Designing a helical binder for the acidic, oily face of an acyl carrier protein

The target in these notes is the acyl carrier protein from Alphaproteobacteria, a small protein whose S42 is the serine that carries the phosphopantetheine arm. The site around that serine poses a mixed chemical problem. The target's L43, L45, V46, M47, V49, M72 and F79 offer a greasy surface that favors oily side chains, while its D36, D41, E53 and E69 put negative charge close by. A binder must cover the first without wasting the second. Structures and outcomes alike in what follows were computed, and no experiment has checked whether any change helped or hurt binding.

Target sequence: MASVKEIVLGAIKDINEDLDMEQFANPTDETPLYGDESELDSLSLVMLVGETEARINDEFDKAIVIASEKAMSMRNSPFRSIGALVEFIEGELAEA

The starting binder was a minibinder of 81 residues that met this site with two helices. On its first helix, F14 sat at the center of the oily patch, touching the target's L45, V46, V49, A67, M72 and F79. F17 lay against M72, F18 against Y34 and L45, and I7 against M47 and G50. On its second helix, F46 covered the target's L43, V46 and M47, while M39 and A43 each made a backbone hydrogen bond to S42. Each design below was one substitution on the running best, which at first was this starting sequence.

Starting binder sequence: MSYTESIAEAARAFALFFADEFRESARANSKSAEDFYNMAIGAFSFYISLAEQLGDSESVREYEAKRDEVRREYEEYRRRQ

Predicted complex (target, then binder):
């Protein structure tokens, strides 16, 4: 069973195959996803979040929603970095 | 939910979110308004493409109208600059 982080990194790797973005060459928890320090456009961000959601739900047999009103309204956006996204997803899975 | 359906749902959610962020930024005359507009239009266009692929003609029509509305709001914002 893959971890949340492994799934997020897998989705990033797949999306980055065409983008070849330097920020994703050696990703860490601090690697930005959305914001001033990221060049990710809306297409790539949407694909990352949607693909991650599908993989997470399949892996854990759940029906969580990552791009939710809750996520969008958070002061500390789960979309700011890899680590933030992983923490958000882990929290959603625990509540499911 | 399939990969396509999950991606489409994310596209729709981000399109609506970025459109609202654009509106808020435009009202505040923030430099971020242009970036939010571009993100919104990209997400709308992507969602519309996925909705077409899924055969959801009603959503295509609805979200084309929403995208057109955001475009008109952007033109108004630009005229005030």
């Amino acid at each position: 069973m893959a971890s949340v982080k492994e799934i997020v990194l897998g989705a990033i790797k797949d999306i980055n195959e065409d983008l070849d973005m330097e920020q994703f060459a050696n990703p860490t928890d601090e690697t930005p996803l959305y914001g001033d320090e990221s060049e990710l456009d809306s297409l790539s961000l949407v694909m990352l979040v949607g693909e991650t959601e599908a993989r997470i739900n399949d892996e854990f047999d759940k029906a969580i929603v990552i791009a939710s009103e809750k996520a969008m309204s958070m002061r500390n956006s789960p979309f700011r970095s890899i680590g933030a996204l992983v923490e958000f997803i882990e929290g959603e899975l625990a509540e499911a | 939910m399939s990969y396509t359906e999950s991606i489409a749902e994310a596209a729709r959610a981000f399109a609506l979110f970025f459109a609202d962020e654009f509106r808020e930024s435009a009202r505040a005359n923030s430099k971020s308004a242009e970036d939010f507009y571009n993100m919104a239009i990209g997400a709308f266009s992507f969602y519309i493409s996925l909705a077409e692929q899924l055969g959801d003609s009603e959503s295509v029509r609805e979200y084309e109208a929403k995208r057109d509305e955001v475009r008109r709001e952007y033109e108004e914002y630009r005229r005030r600059q």

The first design was A43Y, on the second helix. With this substitution made, the binder was predicted to grip the target far more loosely than the running best did, so the starting sequence stayed in place. A43 had been a small residue whose backbone bonded to the target's S42. The model could not place the Y43 variant reliably, so its new contacts cannot be read. A likely reason is size: a large ring had to fit where a methyl group had been.

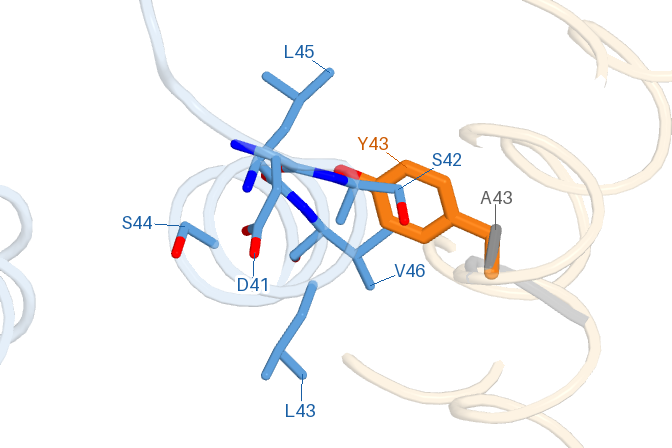
Close-up of A43Y laid onto the earlier design's pose, with the old side chain gray, the new one orange and the target's D41, S42, L43, S44, L45 and V46 blue. The close-ups each come from a single predicted structure, whose polar contacts are dashed; the discussion ignores those that don't recur across predictions.

Next came the entry for the F14Y variant, in the middle of the first helix. Predicted verdict: impaired binder, by a wide margin, and the substitution was dropped. F14 had touched six target residues, nearly all of them oily. No trustworthy placement came out for Y14. The substitution adds only a hydroxyl to the ring, so the probable cost was a polar group brought into greasy surroundings.

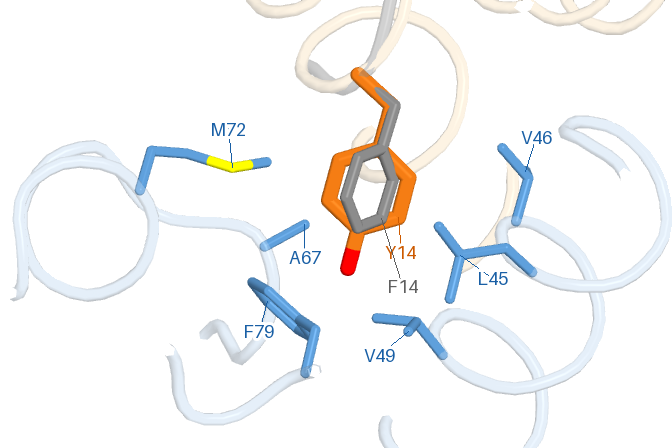
Close-up of F14Y laid onto the earlier design's pose, with the target's L45, V46, V49, A67, M72 and F79.

The third design changed the first helix at F18. Computed outcome of F18L: it strongly destabilized the complex with the target, and the running best was unchanged. F18 had rested on the target's Y34 and L45. With L18 the model settled on no dependable arrangement. Leucine is still oily but is smaller and has no aromatic ring, which may be why it could not stand in beside Y34.

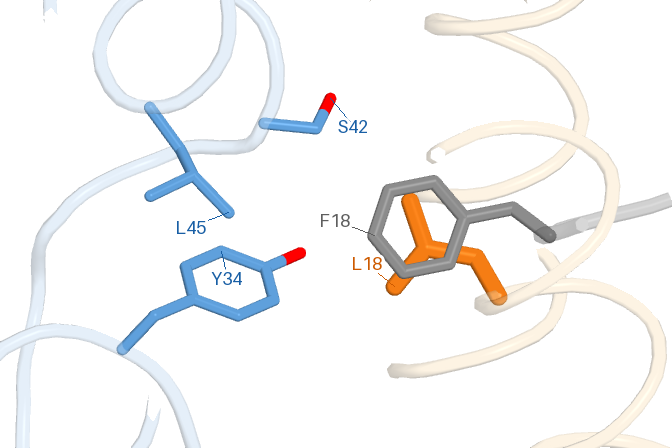
Close-up of F18L, with the target's Y34, S42 and L45.

One position earlier on the same helix, variant F17M was annotated by the model as affinity-lowering, a plain loss rather than a large one, and it was not kept. F17 had lain against the target's M72. M17 kept that contact and added one with Y34, while the binder's F18 also reached S42. The count of neighbors therefore does not explain the loss. The aromatic ring that methionine lacks is one possible explanation.

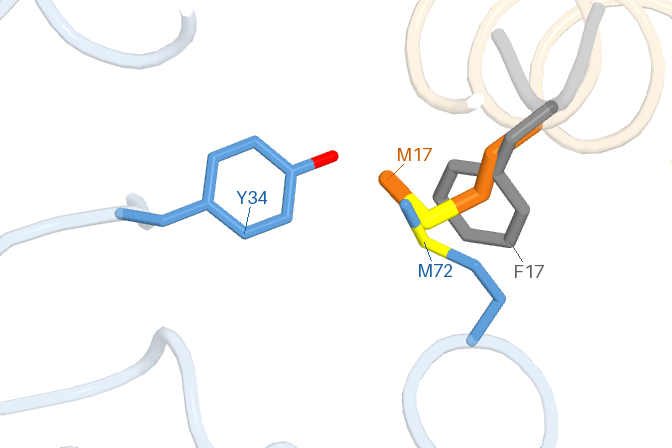
Close-up of F17M, with the target's Y34 and M72.

The notes then returned to position 18 with F18Y. This substitution was expected to make the binder grip the target far more loosely than the running best did, and the starting sequence stayed. Here the ring that had met the target's Y34 and L45 was retained, yet the variant again had no pose worth reading. Since tyrosine differs from phenylalanine only by its hydroxyl, the added polarity is the natural suspect.

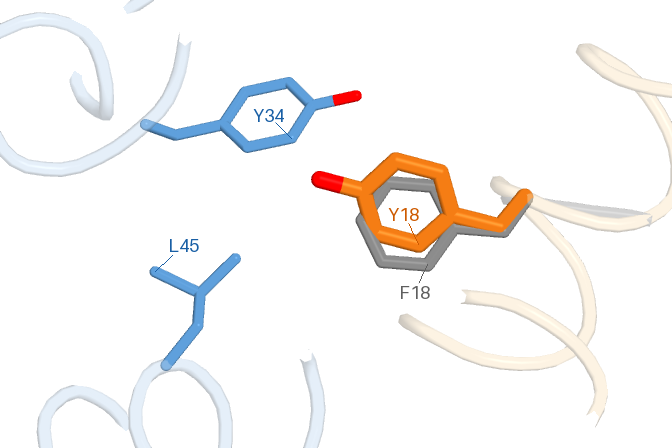
Close-up of F18Y laid onto the earlier design's pose, with the target's Y34 and L45.

Then the entry for the G42K variant, on the second helix. Predicted verdict: equivalent binder, so nothing was carried forward. G42 had made only slight contact with the target's S42, whereas K42 lay along L43. Elsewhere the binder's F18 exchanged its contacts with Y34 and L45 for one with S42, and A11 lost V46. Gains and losses may simply have offset one another.

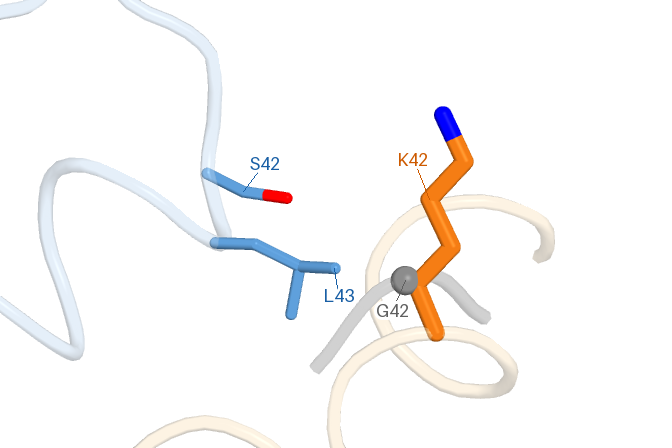
Close-up of G42K, with the target's S42 and L43.

The next design altered the very first residue, in the loop before the first helix. Computed outcome of M1F: it strongly destabilized the complex with the target, and it was set aside. M1 had no lasting contact with the target, and F1 came with no reliable placement. The contacts give no reason for so large a predicted loss, and it is best left unexplained.

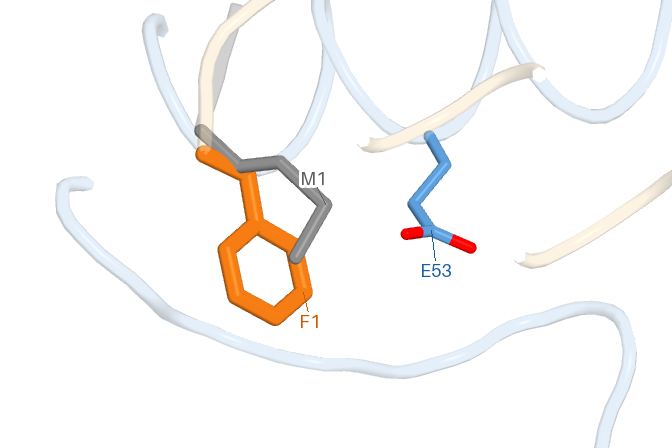
Close-up of M1F, with the target's E53.

On the second helix, variant M39Q was annotated by the model as affinity-preserving, and the running best did not change. M39 had touched the target's Y34, D41 and S42 and had made a backbone hydrogen bond to S42. Q39 kept the contact with S42 and formed a hydrogen bond with Y34, but the backbone bond was gone. So was the one from the binder's A43, along with A11's contact with V46, while F18 moved from L45 to S42. The polar side chain's new bond may have paid for part of what was lost.

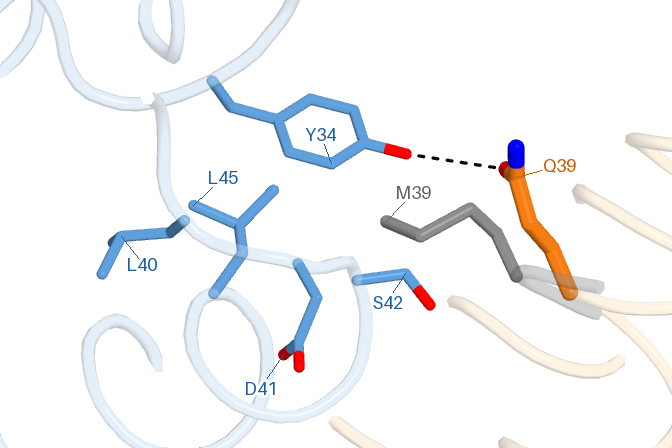
Close-up of M39Q, with the target's Y34, L40, D41, S42 and L45.

The following design was A10K, on the first helix. With this substitution made, the binder was predicted to grip the target far more tightly than the running best did, and it became the new running best. A10 had only grazed the target's V46, V49, G50 and A67. K10 lay against V49, G50, E53 and A67 and formed a salt bridge with E53. Opposite charges attract, which probably accounts for much of the gain. It came even though the binder's Y3 lost E51 and A54 and I7 lost G50; F17 added Y34.

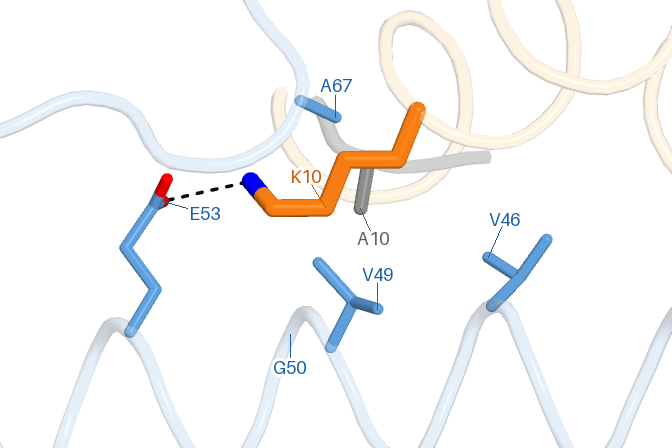
Close-up of A10K, with the target's V46, V49, G50, E53 and A67.

With K10 now in place, the entry for the A11P variant. Predicted verdict: impaired binder, by a wide margin, leaving the K10 design as the running best. A11 had sat against the target's V46 in the first helix. P11 gave no believable pose. Proline fits poorly inside a helix, and a disturbed helix would be expected to upset its other contacts too.

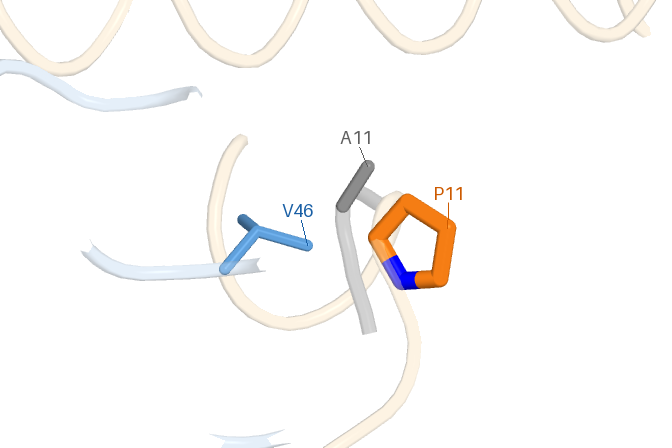
Close-up of A11P laid onto the earlier design's pose, with the target's V46.

Attention moved to the second helix. Computed outcome of F46M: it left the complex with the target essentially unchanged, and F46 was retained. Both the old and the new side chain covered the target's L43, V46 and M47, and the binder's M39 also came to touch L45. Methionine is itself large and oily, which seems to have been enough here.

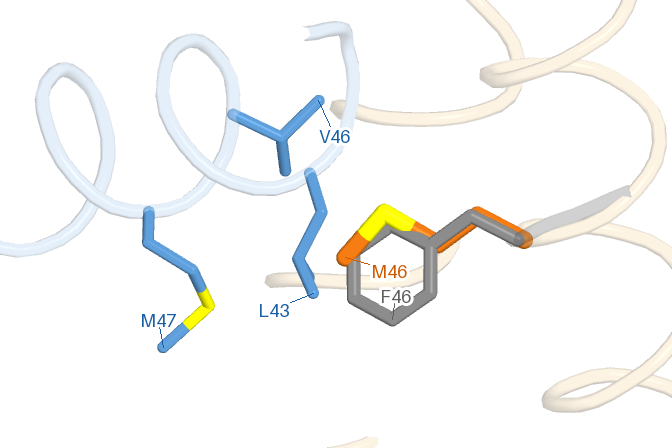
Close-up of F46M, with the target's L43, V46 and M47.

Back on the first helix, variant A13L was annotated by the model as affinity-enhancing, a plain gain, and it joined K10 in the running best. A13 had touched only the target's M72. L13 kept that contact and added S68 and E69. The larger oily side chain probably covered more of the surface. The binder's S32 also gained a hydrogen bond to D36, whose share in the gain this design alone could not settle.

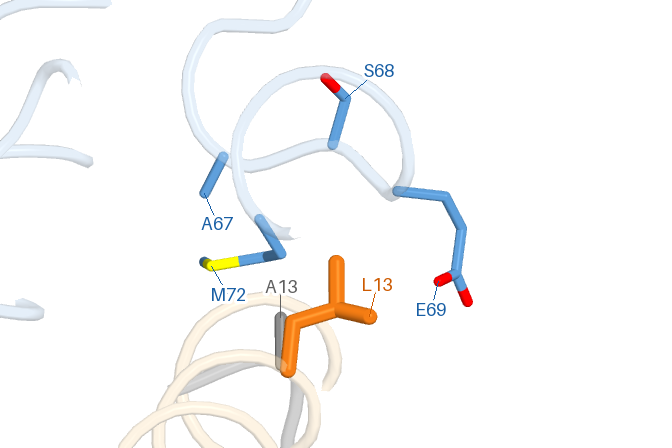
Close-up of A13L, with the target's A67, S68, E69 and M72.

The next design, S6N, lay near the start of the first helix. This substitution was predicted to leave the binder gripping the target about as tightly as the running best did, so the sequence with K10 and L13 stood. S6 had come only marginally near the target's E53, and N6 did the same. One small polar residue replaced another, and little changed at the surface.

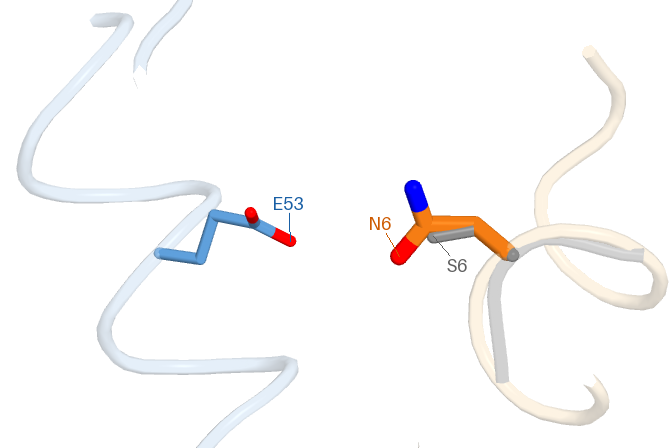
Close-up of S6N, with the target's E53.

Position 17 was then revisited, in the entry for the F17I variant. Predicted verdict: impaired binder, by a wide margin, and F17 stayed. In the running best F17 touched the target's Y34, M72 and S77; I17 held on to M72 alone. Isoleucine is oily but smaller and not aromatic. Taken with F17M, this suggests that oiliness alone does not satisfy this position.

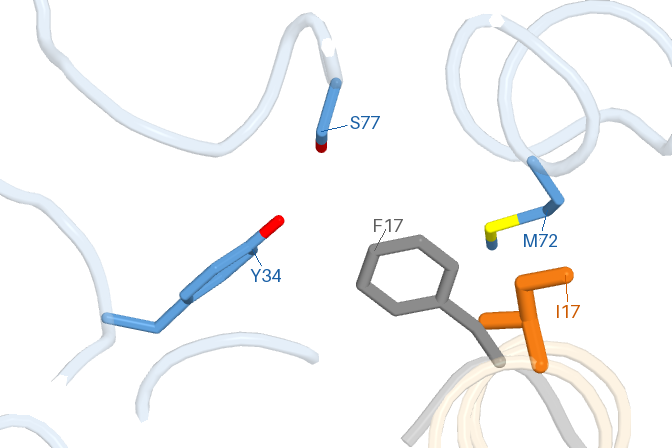
Close-up of F17I, with the target's Y34, M72 and S77.

Next, the second helix's S32 lost its side chain. Computed outcome of S32G: it left the complex with the target about as stable as before, and the running best was unchanged. S32 had made a hydrogen bond to the target's D36, and G32 made no steady contact at all. That bond therefore appears to have been worth little in the model.

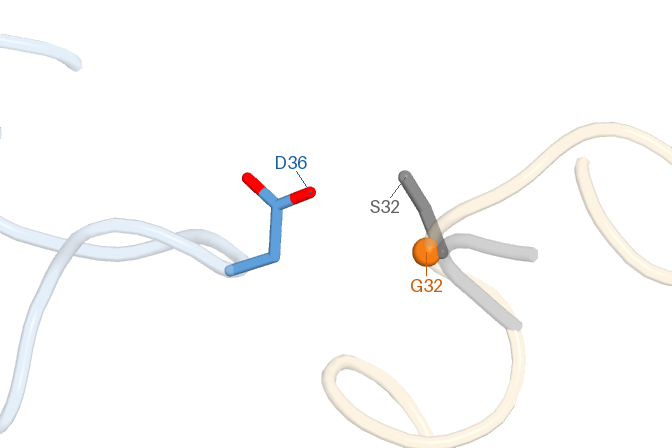
Close-up of S32G, with the target's D36.

Nearby on the same helix, variant F36Y was annotated by the model as affinity-preserving, and F36 was kept. Both side chains lay against the target's Y34. The aromatic ring remained, and the extra hydroxyl seemed neither to help nor to harm, in contrast to the predictions for tyrosine at positions 14 and 18.

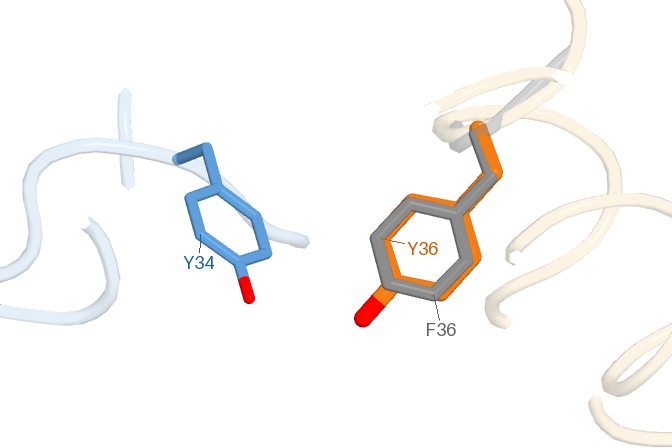
Close-up of F36Y, with the target's Y34.

The design after that was D35V, also on the second helix. With this substitution made, the binder was expected to grip the target about as tightly as the running best did, and it was not carried forward. D35 had placed its negative charge near the target's D36, a repulsive pairing. V35 removed that charge and touched G35 instead. The repulsion was probably weak, since relieving it brought no clear benefit.

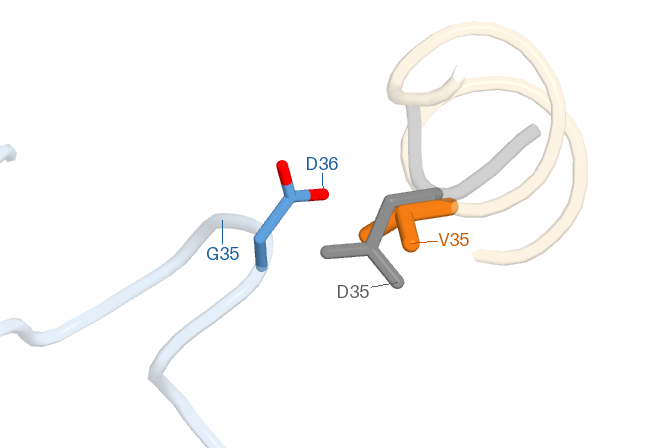
Close-up of D35V, with the target's G35 and D36.

Finally, the entry for the S32Q variant. Predicted verdict: equivalent binder, so S32 remained. The hydrogen bond from S32 to the target's D36 was lost again, and Q32 made only faint contact with G35 and D36. A longer polar side chain did no better than glycine had, which again suggests that this position mattered little.

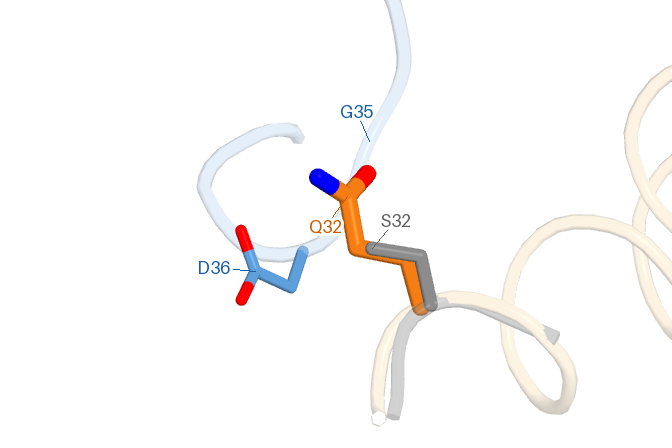
Close-up of S32Q, with the target's G35 and D36.

The overall best was thus the starting binder with A10K/A13L, predicted to bind far better than the start.

Final binder sequence: MSYTESIAEKARLFALFFADEFRESARANSKSAEDFYNMAIGAFSFYISLAEQLGDSESVREYEAKRDEVRREYEEYRRRQ

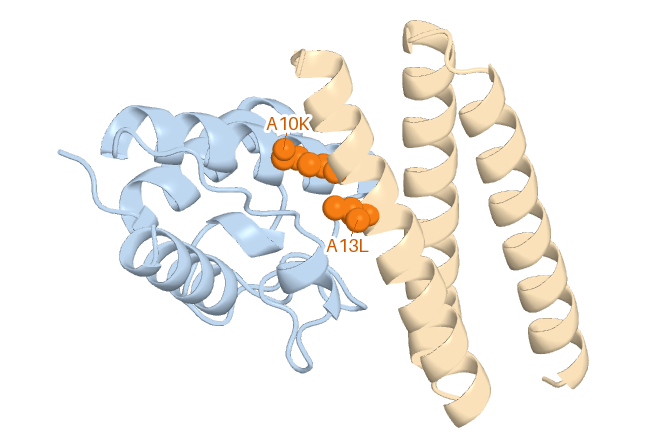
The whole final complex, with the target pale blue, the binder pale orange, and the side chains that differ from the start shown as orange spheres.

What this target wants, as far as the predictions go, is a first helix that carries most of the interface. They favor phenylalanine at binder positions 14, 17 and 18, facing the target's oily residues and Y34. Tyrosine was predicted to be much worse at 14 and 18, leucine much worse at 18, and methionine and isoleucine worse at 17, isoleucine by more. Position 10 favors a positive side chain that can pair with the target's E53, and position 13 a larger oily one against M72 and its neighbors.

The second helix looks more forgiving. Position 46 accepted either of two large oily residues, position 36 either of two aromatic ones, and position 39 a polar replacement. Positions 32, 35 and 42 changed character at no clear predicted cost or gain, so a hydrogen bond or a removed repulsion at D36 seems a poor place to look for affinity. The things to avoid are a bulky ring at position 43, where only tyrosine was tried, proline at position 11 within the first helix, and a hydroxyl on the rings at 14 and 18. The predicted harm from phenylalanine at position 1 is a caution without an explanation.